User: The target is a DUF3077 domain-containing protein from Luteibacter: MNAMDEKTACPSAGTPVDDEPSIHDLLNEARLWLQYAHGVTTTLADLVHESDELDPKQLSLSLEAIAAMTQAGLERMGEAHVQWAWRGEP

The starting design is a 64-residue minibinder: SRELLEGMQSVADIERILANFQRTHSELAALGEGMDKPLEFIESLIDTTKRLLKKRRAEVAALA

Co-folded model of the target and the binder:
């Protein structure tokens, strides 16, 4: 019944001690970044459908913003993967 | 007429687009540091969308 005891008792190899991000925190941040990238991508597509007034430079910068958010998500996922892999190191 | 109906639908779609960018901007701004470049690009998209909305509303008003 008390799920809190399991969370407290779980071994946390690789889990930060001093408020550093956990694997869970890193994956949540990755998901958030990818959600923003996805939302901007779909909304930008809708804007382009409504207008061809986006000049090529503005469109290029918008794609760079999407890429930056995607990159941030990928970096968080990579950090989580490294922490998970270290749990198995002797 | 058909042109008026299509214009009204376009205004509604652009209003939704603007709301989506504004919501994303607000949420990213609340996250704090490290978001400056995405925020600048979204602000540019918001400005473009506002300009389009003003233009489209004026076009629809001319049809009514």
């Amino acid at each position: 019944m008390n799920a809190m005891d399991e969370k407290t008792a779980c071994p946390s190899a690789g889990t930060p001690v001093d408020d550093e991000p956990s694997i869970h925190d890193l994956l949540n941040e990755a998901r958030l970044w990818l959600q923003y990238a996805h939302g901007v991508t779909t909304t930008l597509a809708d804007l382009v459908h409504e207008s061809d007034e986006l000049d090529p430079k503005q469109l290029s910068l918008s794609l760079e913003a999407i890429a930056a958010m995607t990159q941030a998500g990928l970096e968080r996922m990579g950090e989580a993967h490294v922490q998970w892999a270290w749990r198995g190191e002797p | 007429s058909r042109e008026l109906l299509e214009g009204m639908q376009s205004v509604a779609d652009i209003e939704r687009i603007l709301a989506n960018f504004q919501r994303t901007h607000s949420e990213l701004a609340a996250l704090g540091e490290g978001m400056d470049k995405p925020l600048e690009f979204i602000e540019s998209l918001i400005d473009t969308t506002k300009r389009l909305l003003k233009k489209r509303r004026a076009e629809v008003a001319a049809l009514a």

Where do they meet?

Reply: Two binder helices lie against a mostly helical site. The target offers a largely nonpolar surface, including Trp33, Tyr36, Leu44, Leu47, Ala65 and Met69, alongside polar Thr43 and Gln58 and acidic Asp46, Glu50 and Glu53. All structures and effects on binding here are computed, not measured.

User: Binder Arg56 forms a salt bridge with target Glu50 and hydrogen-bonds to its backbone. Weaker or stronger: the binder with R56G?

Reply: Much weaker, by prediction. No reliable bound arrangement emerges. Glycine has no side chain to make either interaction and may also loosen the helix. The start remains the working design.

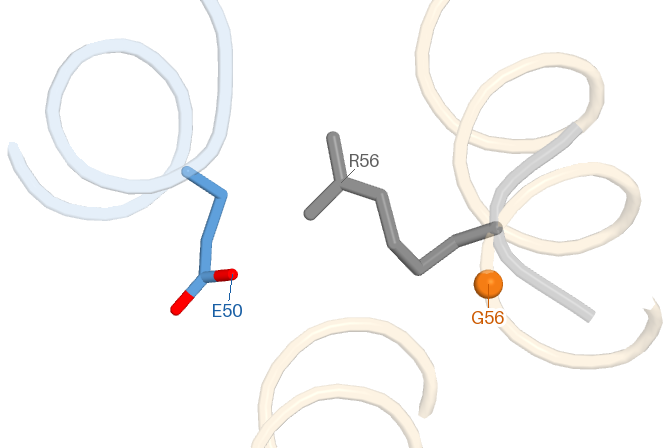
R56G beside target Glu50, with the old side chain gray, the new residue orange and the target blue. Dashes in these pictures mark polar contacts in a single prediction; the text goes by what most predictions agree on, which may be fewer bonds.

User: Binder Pro38, in the second helix, rests against target Met69. Would P38V help or hurt the interaction?

Reply: It is predicted to help greatly. Valine touches both Ala65 and Met69 on the target, and binder Glu27 gains a hydrogen bond to target Tyr36, although binder Arg51 loses its salt bridge. Valine probably fills this nonpolar patch better. P38V joins the working design.

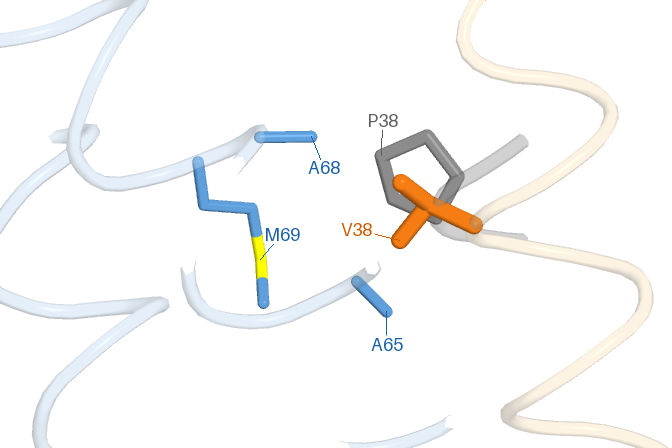
P38V with target Ala65, Ala68 and Met69.

User: In the binder's first helix, Ile17 contacts target Thr43, Asp46 and Leu47, while Glu27 bonds to target Tyr36. Consider I17N+E27M. Does it raise, lower or preserve binding?

Reply: It sharply lowers predicted binding, leaving no dependable model of the complex. Losing a hydrophobic contact, a hydrogen bond or both could be responsible.

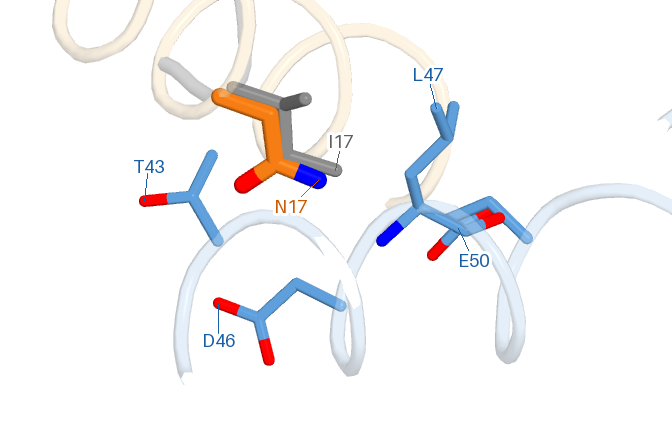
I17N overlaid on the working design's pose, with target Thr43, Asp46, Leu47 and Glu50.

User: Binder Asp13 sits near the like-charged target Glu50, and binder Phe41 lies against target Leu61 and Ala65. Weaker or stronger with D13K+F41A?

Reply: Stronger, in the prediction. Lys13 forms a salt bridge with target Glu50 and touches Asp46, while Ala41 only grazes the target. Turning repulsion into attraction is a plausible reason, though neither substitution is tested alone. Both enter the working design.

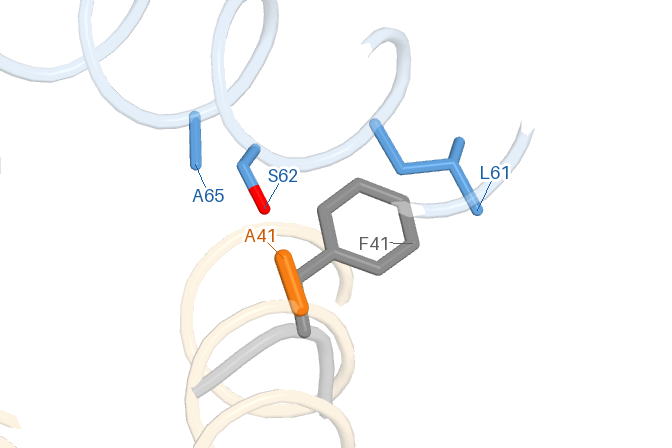
F41A with target Leu61, Ser62 and Ala65.

User: Back to binder Ile17, against target Thr43, Asp46 and Leu47. Would I17M help or hurt?

Reply: Neither, really, as modelled. Methionine reaches the same residues, suggesting that another sizeable hydrophobic side chain can serve. The working design keeps isoleucine.

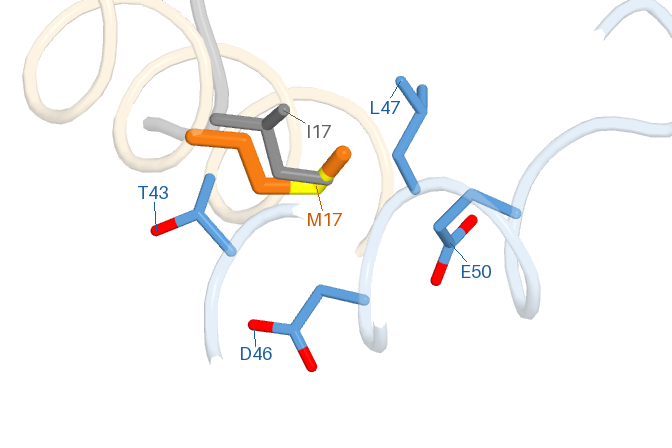
I17M with target Thr43, Asp46, Leu47 and Glu50.

User: Binder Leu52 touches target Glu50 and Ser51. Does L52V raise, lower or preserve binding?

Reply: It preserves predicted binding. Valine meets target Ser51 and Glu53, so this loop seems to accommodate a shorter side chain. Leucine stays.

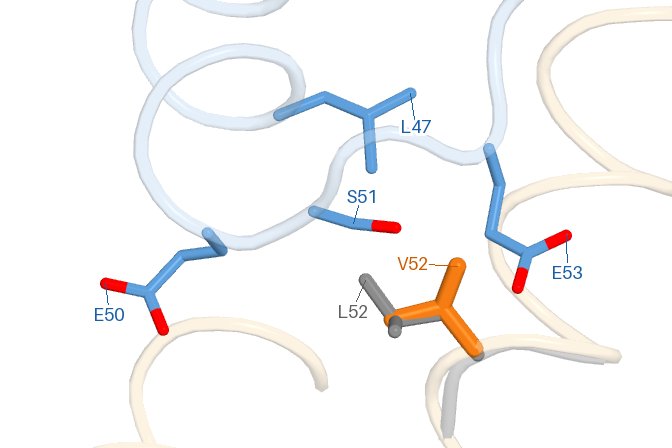
L52V with target Leu47, Glu50, Ser51 and Glu53.

User: Binder Phe21 contacts target Thr43, and binder Leu31 contacts target Leu32 and Trp33. Weaker or stronger with F21L+L31S?

Reply: Predicted to be weaker. Leu21 still reaches target Thr43, but binder Asn20 no longer does, and Ser31 makes no lasting contact. Either reduction in nonpolar bulk might be the cause.

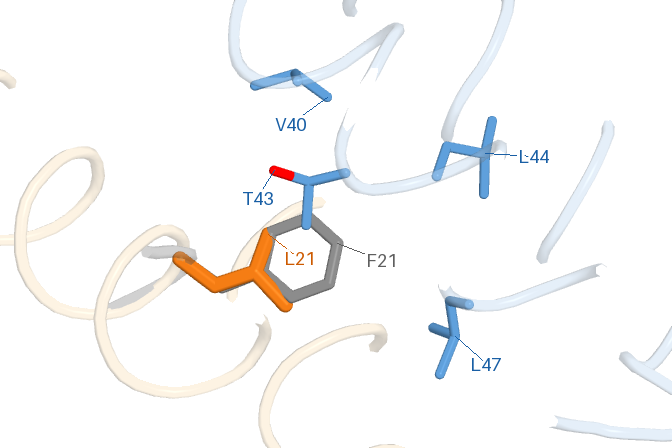
F21L with target Val40, Thr43, Leu44 and Leu47.

User: Binder Val38 sits on target Ala65 and Met69, while binder Ile42 just brushes target Val40. Would V38L+I42V help or hurt?

Reply: It is expected to hurt. Leu38 keeps those contacts and adds target Trp33, while Val42 has no consistent partner. Binder Glu27 loses its hydrogen bond, and binder Glu33 its contacts with target Trp33 and Arg76. Leucine may crowd the patch, or the smaller valine may leave a gap.

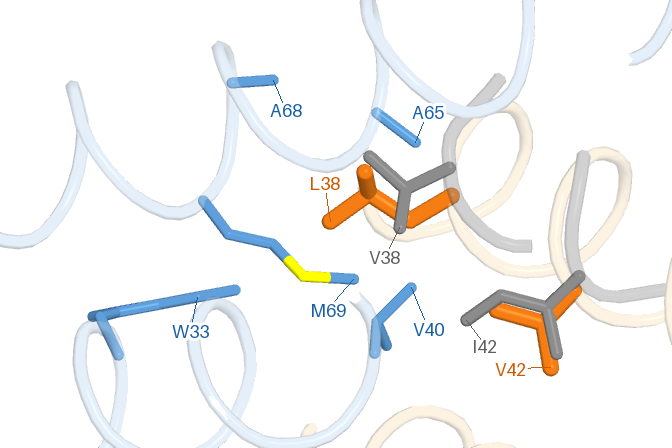
V38L+I42V with target Trp33, Val40, Ala65, Ala68 and Met69.

User: Binder Leu28 lies against target Trp33 and Tyr36, and binder Phe21 against target Thr43. Consider F21L+L28V. Does it raise, lower or preserve binding?

Reply: It lowers computed binding. Both new residues keep those partners, but binder Asn20 again leaves target Thr43, and binder Glu33 loses its contacts. Suspicion falls on F21L, which this design shares with F21L+L31S.

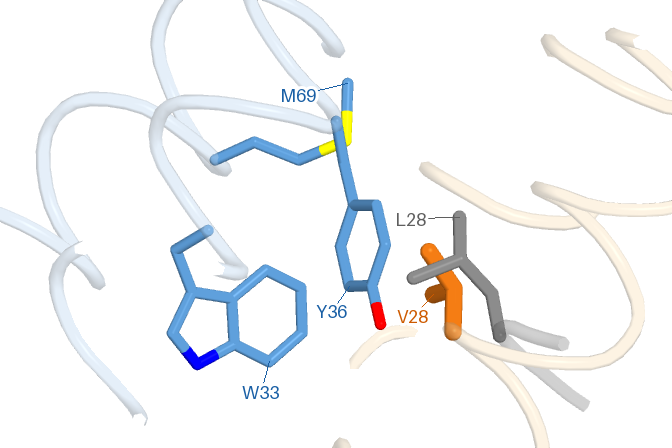
L28V, from F21L+L28V, with target Trp33, Tyr36 and Met69.

User: Weaker or stronger with L28V alone, at that same contact with target Trp33 and Tyr36?

Reply: Neither, by prediction. Valine still touches both rings. This points to F21L as the liability in the pair, perhaps because phenylalanine's bulk supports the surrounding packing. The working design is unchanged.

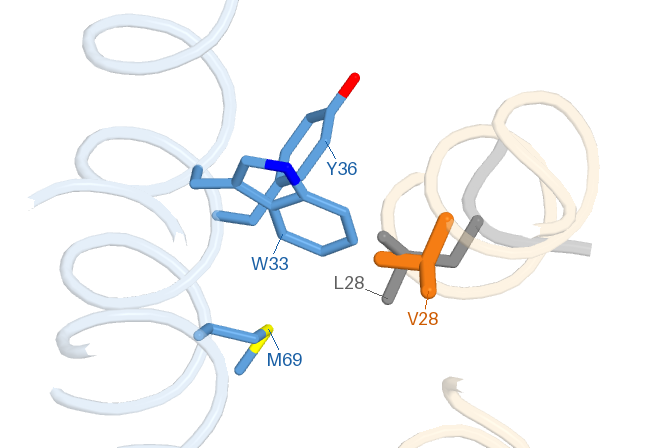
L28V alone with target Trp33, Tyr36 and Met69.

User: And L31S alone, where the binder's leucine meets target Leu32 and Trp33: help or hurt?

Reply: Neither, in the model. Serine gives up those contacts, while binder Met35 picks up target Ala68. Leu31 stays but appears dispensable, which again implicates F21L.

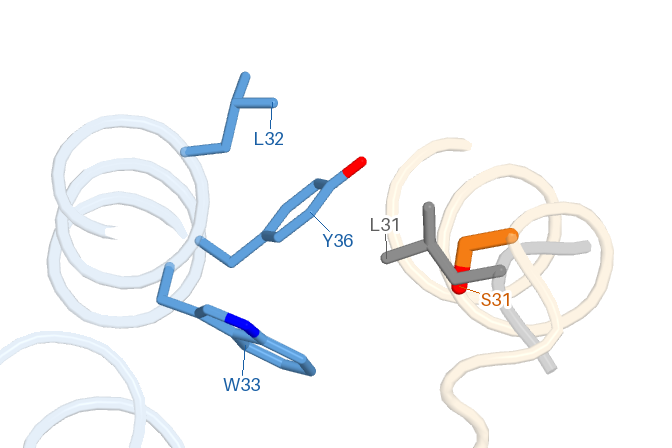
L31S with target Leu32, Trp33 and Tyr36.

User: Binder Ser44 hydrogen-bonds to target Gln58, and binder Leu31 touches target Leu32 and Trp33. Does L31D+S44M raise, lower or preserve binding?

Reply: It preserves modelled binding. Asp31 has no stable target partner. Met44 keeps a backbone hydrogen bond with target Gln58 and lies against Gln58 and Leu61, possibly offsetting the lost hydroxyl. Neither substitution is carried forward.

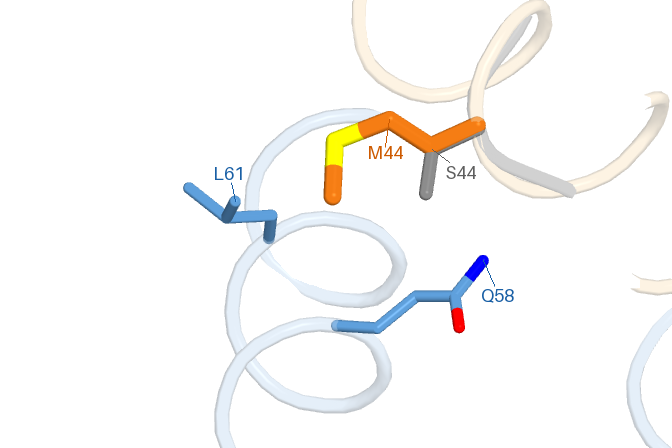
S44M with target Gln58 and Leu61.

User: Binder Lys13 pairs with target Glu50 and touches Asp46, and binder Thr48 hydrogen-bonds to target Gln58. Weaker or stronger with K13R+T48Q?

Reply: Neither, as computed. Arginine keeps the salt bridge, while Gln48 loses the hydrogen bond and only skims target Leu47. Binder Lys55 also loses its bridge to target Glu53. Either positive residue seems to suit position 13, and the working design stands.

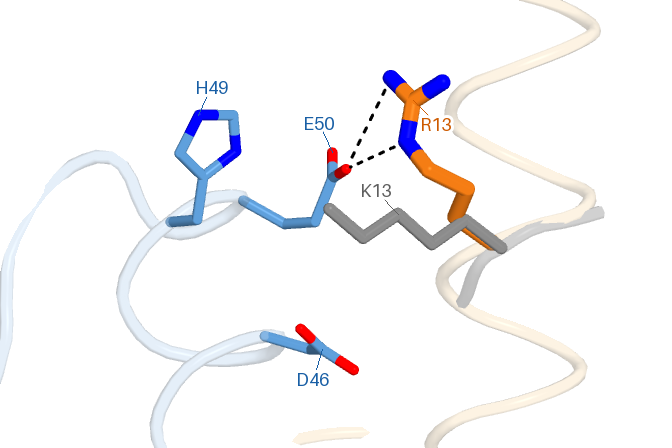
K13R with target Asp46, His49 and Glu50.

User: Would I17N alone help or hurt, given the isoleucine's contacts with target Thr43, Asp46 and Leu47?

Reply: It is predicted to hurt. Asparagine retains only target Thr43, and binder Ile14, Asn20 and Lys55 lose contacts too. Since methionine is tolerated, the position probably needs nonpolar bulk reaching target Leu47.

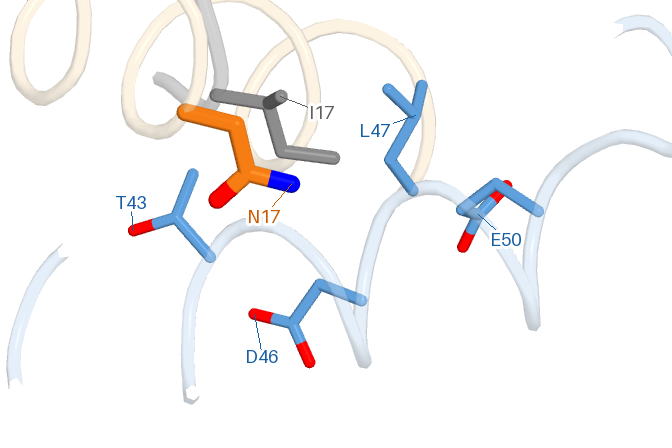
I17N with target Thr43, Asp46, Leu47 and Glu50.

User: Binder Thr49 makes only glancing contact with target Leu47. Consider T49V. Does it raise, lower or preserve binding?

Reply: It preserves predicted binding. Valine settles against that leucine, while binder Leu52 loses touch with target Glu50, so the changes may cancel. Threonine stays.

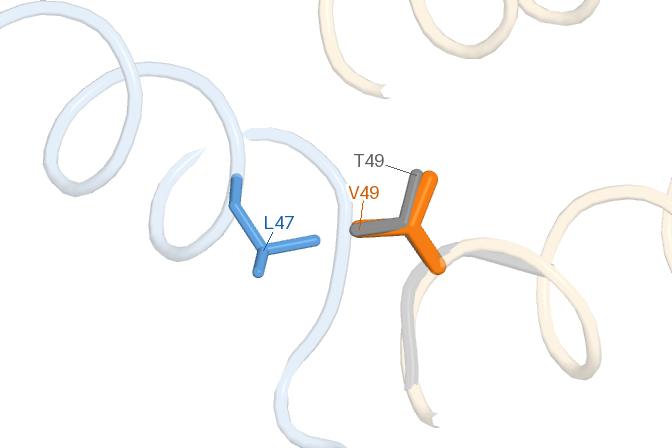
T49V with target Leu47.

User: Binder Leu45, in the second helix, rests on target Leu44 and Gln58. Weaker or stronger with L45H?

Reply: Far weaker in the prediction, which cannot place the binder with confidence. A rigid, polar histidine ring probably fits poorly where the two leucines meet.

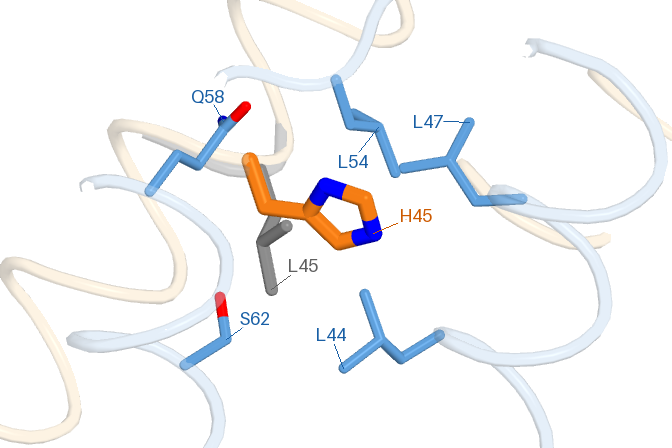
L45H overlaid on the working design's pose, with target Leu44, Leu47, Leu54, Gln58 and Ser62.

User: Would L31F help or hurt, replacing the binder leucine beside target Leu32 and Trp33?

Reply: Neither, really, as modelled. Phenylalanine keeps both contacts and adds target Tyr36, while binder Glu33 loses its hold on target Trp33 and Arg76. Position 31 seems tolerant of very different side chains, and leucine remains.

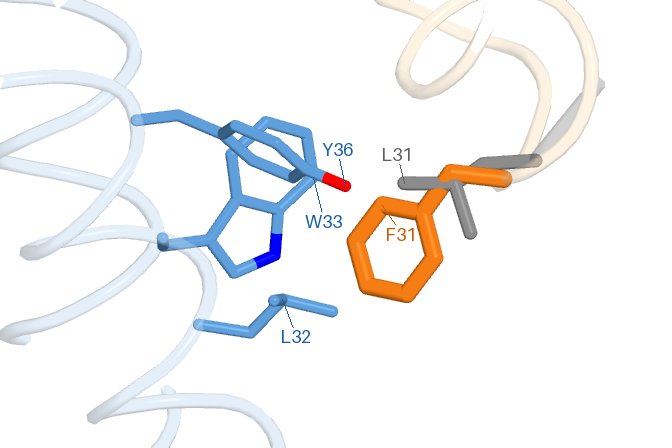
L31F with target Leu32, Trp33 and Tyr36.

User: Which design comes out best overall?

Reply: The one carrying D13K+P38V+F41A, with a confidently modelled interface and much better predicted binding than the start: SRELLEGMQSVAKIERILANFQRTHSELAALGEGMDKVLEAIESLIDTTKRLLKKRRAEVAALA

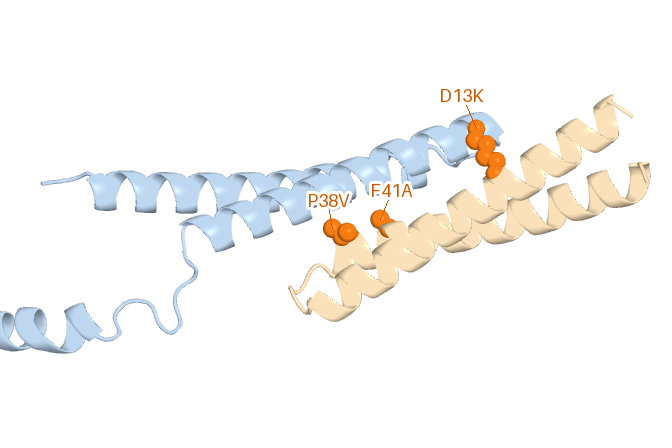
The final complex, with the target pale blue, the binder pale orange and the side chains changed by D13K+P38V+F41A as orange spheres.

User: What does this target want from a binder?

Reply: The predictions favor a hydrophobic middle. That means isoleucine or methionine at binder position 17 against target Thr43 and Leu47, leucine at 45 against target Leu44, and valine at 38 against target Ala65 and Met69. Phenylalanine appears preferable to leucine at 21, though that is inferred from paired substitutions.

They also favor positive charge facing target Glu50, from binder Arg56 and probably lysine or arginine at 13, whose benefit cannot be separated from that of F41A. Binder position 31 is permissive, and 28, 49 and 52 each accept valine without a clear gain.

The predictions argue against polar replacements such as asparagine at 17 or histidine at 45, glycine at 56, proline at 38, and the combination V38L+I42V.